# Editing an antibody Fv against ribosomal protein uS19

The starting design is an antibody Fv whose heavy and light loops share one patch of small ribosomal subunit protein uS19, from endosymbiont GvMRE of Glomus versiforme. Structures and binding outcomes here are all computed, and none is measured.

Target: MTRSSWKLLNVDPELEKKCEEANRAGKVVILETRKRGSVISDKMVGHKFRIHNGKTFFTLEITNEHIGFHFGEFAPTRKVGKHGKAGTH

Starting design: VH: EVQLVESGGGLVQPGGSLRLSCAASGFTLSNKFMHWVRQAPGKGLEWVAVIAAAIDYTAYADSVKGRFTISADTSKNTAYLQMNSLRAEDTAVYYCARYYVTGDGLKAYWGQGTLVTVSS VL: DIQMTQSPSSLSASVGDRVTITCRASQDIGTVLAWYQQKPGKAPKLLIYSASSLQSGVPSRFSGSGSGTDFTLTISSLQPEDFATYYCQQSIMGRWTFGQGTKVEIK

Numbering is sequential along each chain. Binder residues are marked heavy or light, and unmarked residues belong to the target.

Heavy F33, heavy I55, heavy Y57 and light M93 gather around F69, while heavy R98 forms a salt bridge with E65. The light chain also reaches W6, D42 and I67. Each design is made from the running best and compared with it, and only advantageous designs pass their edits on.

## Design 1: heavy F33V + light D28Q

What follows from shrinking a CDR-H1 side chain and neutralizing one in CDR-L1?

Result: The pair is predicted to be severely damaging. Originally, heavy F33 lies against E65 and F69, and light D28 hydrogen-bonds with S4 and W6. The variant has no reliable placement, so its contacts cannot explain the loss.

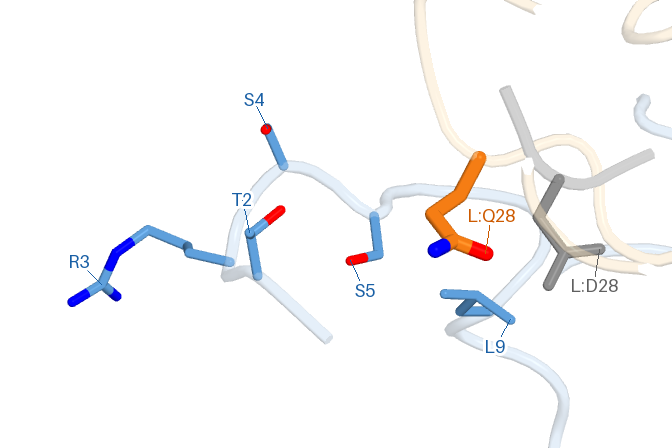
Light D28Q near S4 and S5, with the old side chain gray, the new one orange and target residues blue. Dashes in these pictures mark polar contacts in a single prediction; only those that persist from model to model count as bonds in the text.

## Design 2: heavy F33R + heavy Y57L + heavy R98L

What happens when two aromatic rings and an arginine are replaced?

Result: This is predicted to be damaging. The Fv sits differently, with heavy R33 bonding to H70 and E73. Heavy L57 leaves F69, and heavy L98 cannot keep the E65 salt bridge. The new bonds apparently do not compensate.

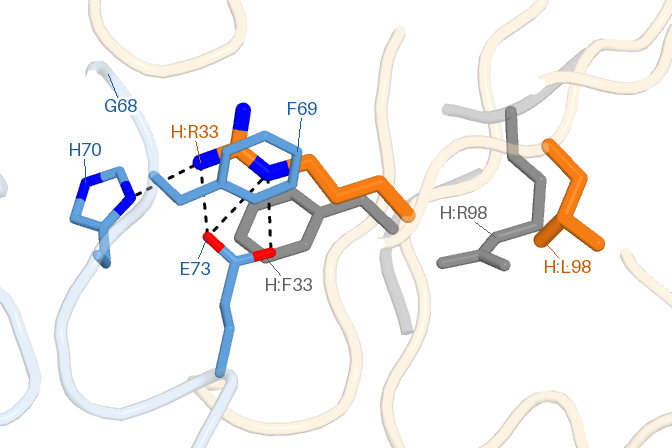
Heavy F33R + heavy R98L near F69, H70 and E73, with the old binder overlaid on the new pose.

## Design 3: light Q27S + light D28Q

How do two polar edits in CDR-L1 fare?

Result: They are predicted to be tolerated, leaving the design about level. Light S27 meets S4, while light Q28 loses the aspartate's hydrogen bonds. This suggests that heavy F33V is the costlier edit in design 1.

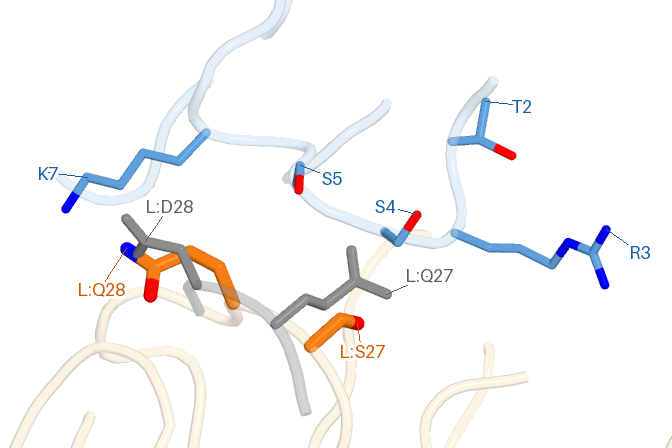
Light Q27S + light D28Q near S4, S5 and K7.

## Design 4: heavy F33R + heavy L106E

What do new charges in CDR-H1 and CDR-H3 do?

Result: They are predicted to be severely damaging, and no dependable pose emerges. The charges replace a ring against F69 and a leucine grazing N64, where they may be costly to bury.

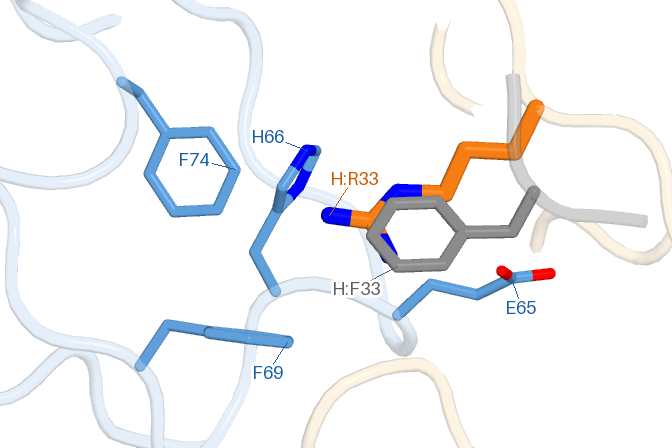
Heavy F33R near E65, F69 and F74.

## Design 5: heavy F33Y + heavy I55V + light V32I

How do three conservative edits fare?

Result: Together they are predicted to be severely damaging. Both original heavy residues touch F69, and light V32 meets D42 and I67. The fit may be tight, but without a trustworthy new pose the cause stays open.

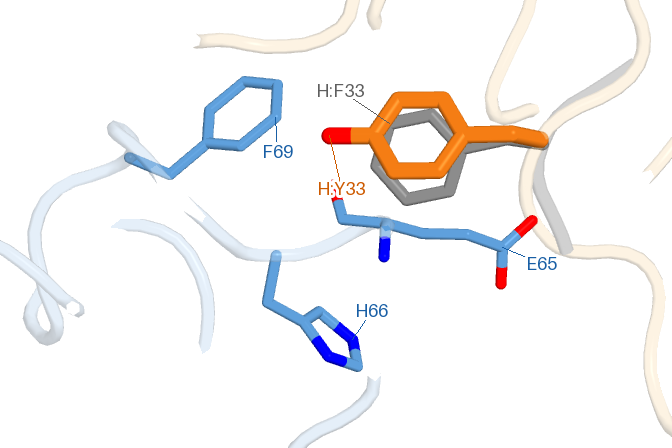
Heavy F33Y near E65, H66 and F69, with the variant overlaid on the earlier pose.

## Design 6: heavy F33Y + light D28E

What comes of adding a hydroxyl and lengthening an acid?

Result: The combination is predicted to be damaging. Heavy Y33 still touches E65 and F69, but the backbone hydrogen bond with E65 is gone. Light E28 keeps W6 and loses R3 and S4. Either edit could be responsible.

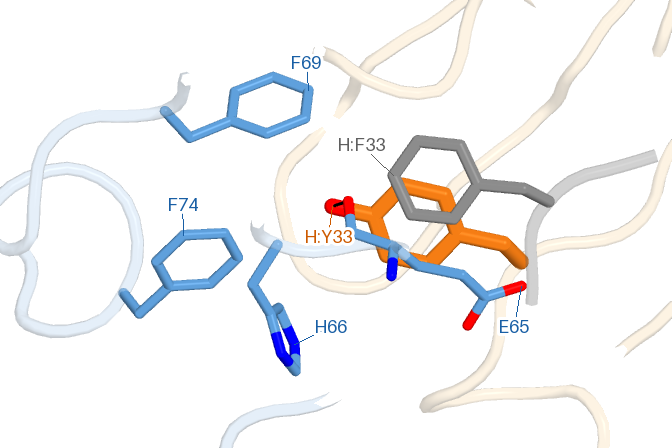
Heavy F33Y near E65, F69 and F74.

## Design 7: light Q27M + light T31I + light M93D

What if CDR-L1 becomes more hydrophobic and CDR-L3 acidic?

Result: The set is predicted to be severely damaging, leaving the pose uncertain. Light I31 lacks the threonine hydroxyl that suits D42, and light D93 puts an acid where methionine lay against G68 and F69. Both are plausible causes.

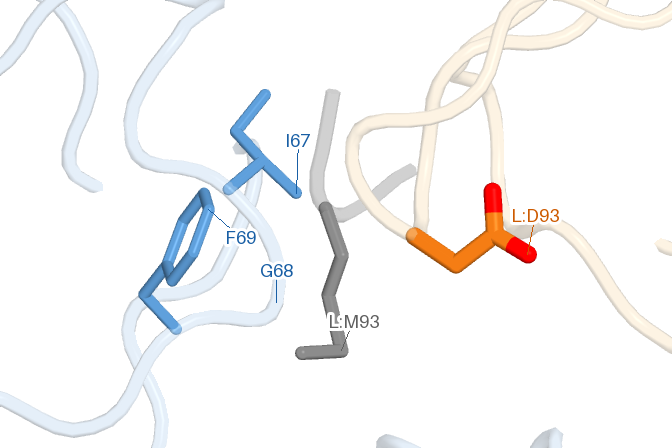
Light M93D near I67, G68 and F69, with the variant overlaid on the earlier pose.

## Design 8: heavy Y57M + light D28L + light M93K

How do methionine in CDR-H2, leucine in CDR-L1 and lysine in CDR-L3 fare?

Result: They are predicted to be advantageous, and this becomes the running best. Heavy M57 keeps F69, while light L28 trades hydrogen bonds for contact with S5 and K7. Light K93 retains the backbone bond to I67 and lies along G68 and F69, its long carbon chain probably standing in for methionine. Elsewhere, heavy V101 gains a backbone bond with N64. No single edit can be credited.

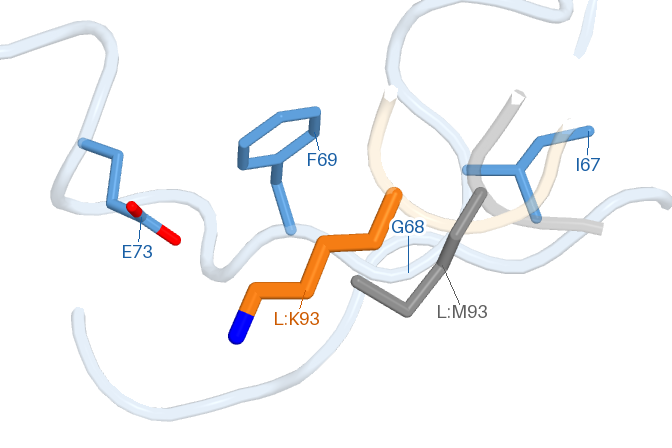
Light M93K near I67, G68, F69 and E73.

## Design 9: heavy A52L + heavy T58I + heavy G103D

What does extra bulk in CDR-H2 and CDR-H3 do?

Result: It is predicted to be tolerated, with no clear gain. Heavy L52 reaches F74, heavy I58 makes no lasting contact, and heavy D103 grazes V28. The pose shifts and heavy R98 loses its salt bridge, so gains and losses may cancel.

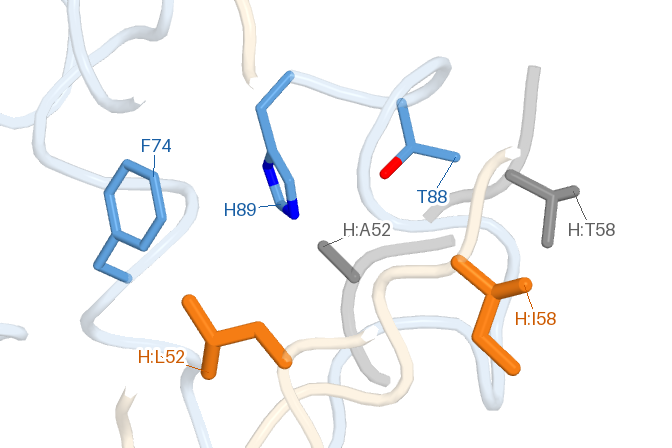
Heavy A52L + heavy T58I with F74, T88 and H89.

## Design 10: heavy F33P + heavy T102V + light G30H

What follows from proline in CDR-H1, valine in CDR-H3 and histidine in CDR-L1?

Result: This design is predicted to be severely damaging. Light H30 gains a hydrogen bond to E16 in a shifted pose. However, heavy P33 loses F69 and F74, heavy M57 loses F69, and heavy V102 leaves T63. Releasing the aromatic patch probably outweighs the new bond.

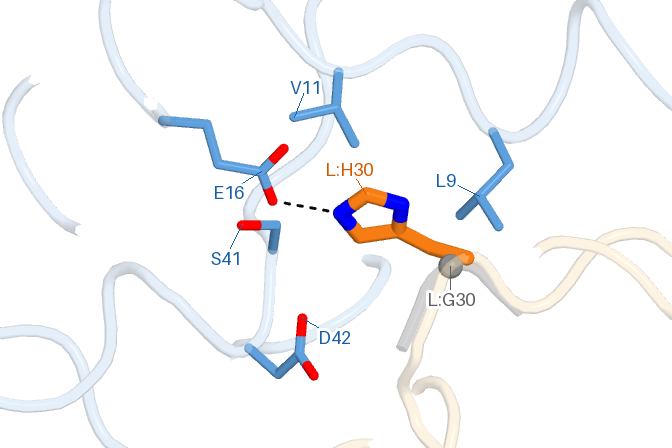
Light G30H near L9, V11 and E16, with the old binder overlaid on the new pose.

## Design 11: heavy A54Q + heavy D56N + heavy Y100H

How do two amides in CDR-H2 and a histidine in CDR-H3 fare?

Result: They are predicted to be damaging. Heavy Q54 brushes the target, heavy N56 reaches H83, and heavy H100 trades T63 and E65 for a hydrogen bond to E61. The Fv shifts, pulling heavy M57 off F69 and breaking the E65 salt bridge, which may contribute.

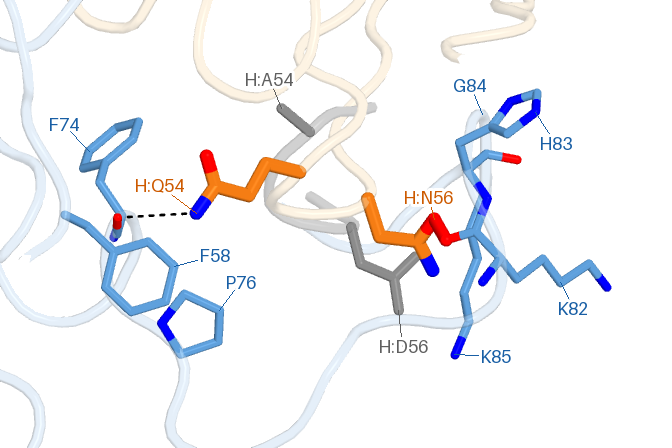
Heavy A54Q + heavy D56N near F74, P76 and H83.

## Design 12: heavy D56P + heavy R98E + light I92T

What does a CDR-H3 charge reversal do alongside proline and threonine edits?

Result: The trio is predicted to be damaging. Heavy E98 faces E65 with a like charge in place of a salt bridge, and the smaller, polar light T92 loses W6. Either could matter, while heavy P56 has no stable target contact.

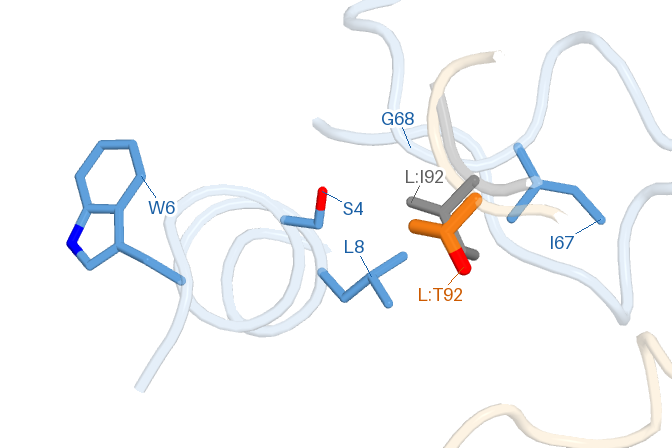
Light I92T near S4, W6 and I67.

## Design 13: heavy Y100D + light L28D + light T31S

What comes of a new aspartate, a restored aspartate and a serine?

Result: These edits are predicted to be advantageous and join the running best. Light S31 keeps the D42 hydrogen bonds, and light D28 touches K7. Heavy D100 leaves T63 and E65 and sits near E61, a like-charge pairing that cannot explain the gain. The shifted pose might: heavy K32 forms a salt bridge with E61 and heavy H35 hydrogen-bonds to E65, although heavy R98 loses its bridge.

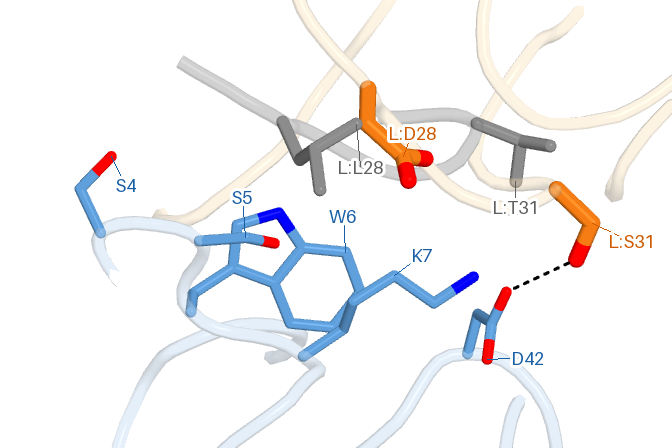
Light L28D + light T31S near W6, K7 and D42.

## Design 14: heavy M57F + light S91T

What do a ring in CDR-H2 and an added methyl in CDR-L3 do?

Result: The pair is predicted to be advantageous and is carried forward. Heavy F57 rests against F69, which methionine only grazed in the shifted pose. Light T91 keeps the hydrogen bond to the N64 backbone but drops a second bond to N64. Fuller aromatic packing is a plausible, unisolated cause.

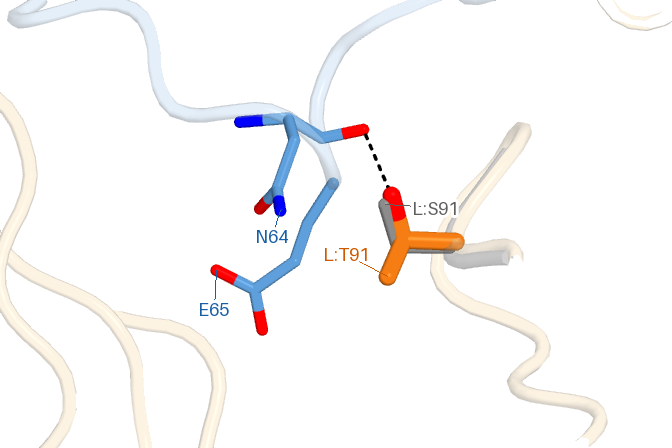
Light S91T near N64 and E65.

## Design 15: heavy F33Y + light S50V + light T91S

How does tyrosine in CDR-H1 fare with valine in CDR-L2 and a restored serine?

Result: The set is predicted to be severely damaging. Heavy Y33 loses F69 and F74, suggesting that its hydroxyl fits this hydrophobic patch poorly. Light S91 lacks the N64 backbone bond, although light V50 sits more fully against V45.

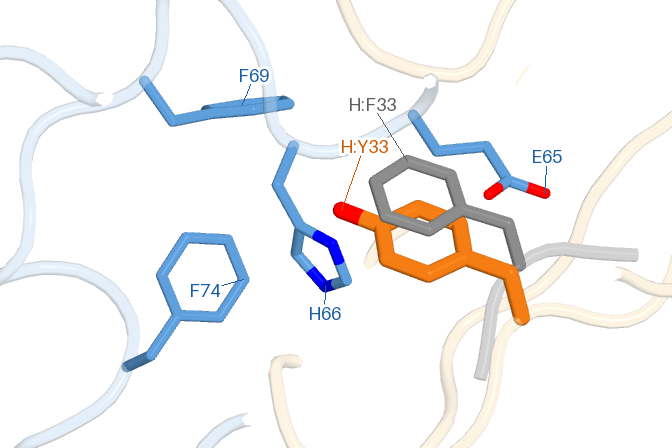
Heavy F33Y with E65, H66, F69 and F74.

## Design 16: heavy F33Y + light Y49F + light S50G

What if that tyrosine accompanies trimming in and beside CDR-L2?

Result: This is predicted to be severely damaging, with no credible pose. The original light residues only skim V45, whereas heavy F33 is central, so suspicion falls on the tyrosine.

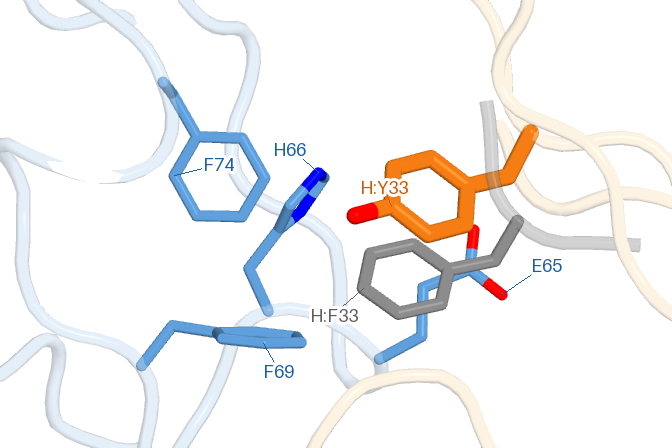
Heavy F33Y with E65, H66, F69 and F74.

## Design 17: heavy I55V + heavy D100Y + light I29R

What follows from restoring the CDR-H3 tyrosine alongside valine and arginine edits?

Result: The combination is predicted to be damaging. Heavy V55 keeps F74, light R29 meets W6, and heavy Y100 regains T63 and E65. The pose shifts and heavy K32 loses its salt bridge with E61, hinting that this arrangement matters.

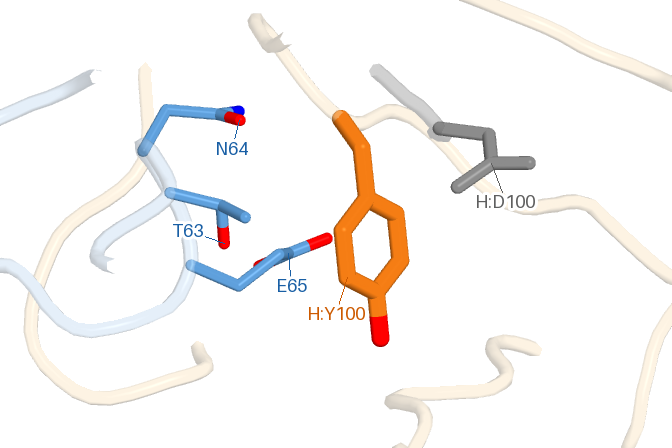
Heavy D100Y near T63, N64 and E65, with the old binder overlaid on the new pose.

## Design 18: heavy F57Y + light D28E + light V32R

How do a CDR-H2 hydroxyl and longer CDR-L1 side chains fare?

Result: They are predicted to be damaging. Heavy Y57 keeps F69, but light E28 loses the W6 hydrogen bond and K7 salt bridge. Light R32 loses N64, and light T91 no longer bonds to it, so the light edits look the likelier cause.

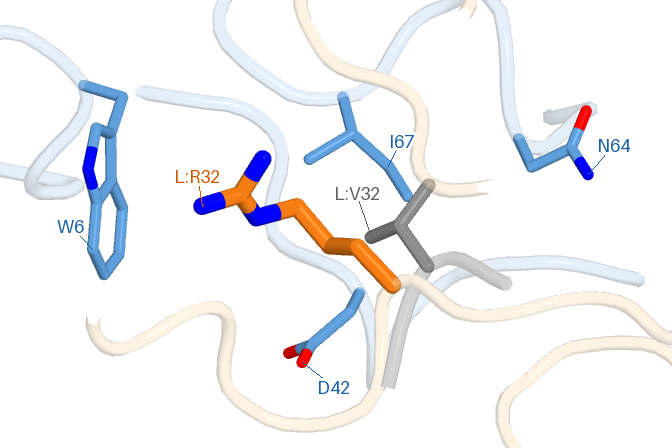
Light V32R near D42, N64 and I67.

## The final design

Design 14 is the overall best and is predicted to be far better than the start. Its net edits are heavy Y57F + heavy Y100D + light T31S + light S91T + light M93K.

Final design: VH: EVQLVESGGGLVQPGGSLRLSCAASGFTLSNKFMHWVRQAPGKGLEWVAVIAAAIDFTAYADSVKGRFTISADTSKNTAYLQMNSLRAEDTAVYYCARYDVTGDGLKAYWGQGTLVTVSS VL: DIQMTQSPSSLSASVGDRVTITCRASQDIGSVLAWYQQKPGKAPKLLIYSASSLQSGVPSRFSGSGSGTDFTLTISSLQPEDFATYYCQQTIKGRWTFGQGTKVEIK

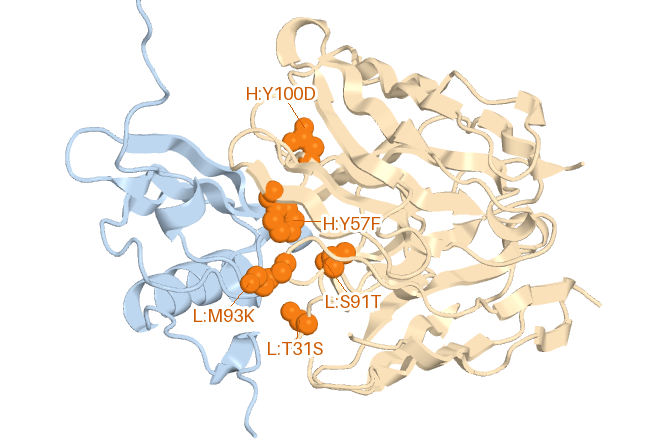
The final complex, with the target pale blue, the binder pale orange and side chains that differ from the start as orange spheres.

## What this target wants

The predictions favor hydrophobic cover for F69 and F74, supplied by heavy F33, heavy I55 and heavy F57. Nearby acids take polar partners: heavy K32 for E61, heavy H35 for E65 and the small hydroxyl side chain of light S31 for D42.

They also favor light D28 beside W6 and K7, aliphatic light I92 on W6, and compact light V32 and light T91 at N64. A long side chain such as light K93 suits G68 and F69 while its backbone bonds to I67.

Above all, the predictions argue against replacing heavy F33, even with tyrosine, since every design that does so fares worse. Acids at heavy 98 or light 93, and glutamate at light 28, also appear only in damaging designs. Because the edits come in groups, these preferences remain inferences.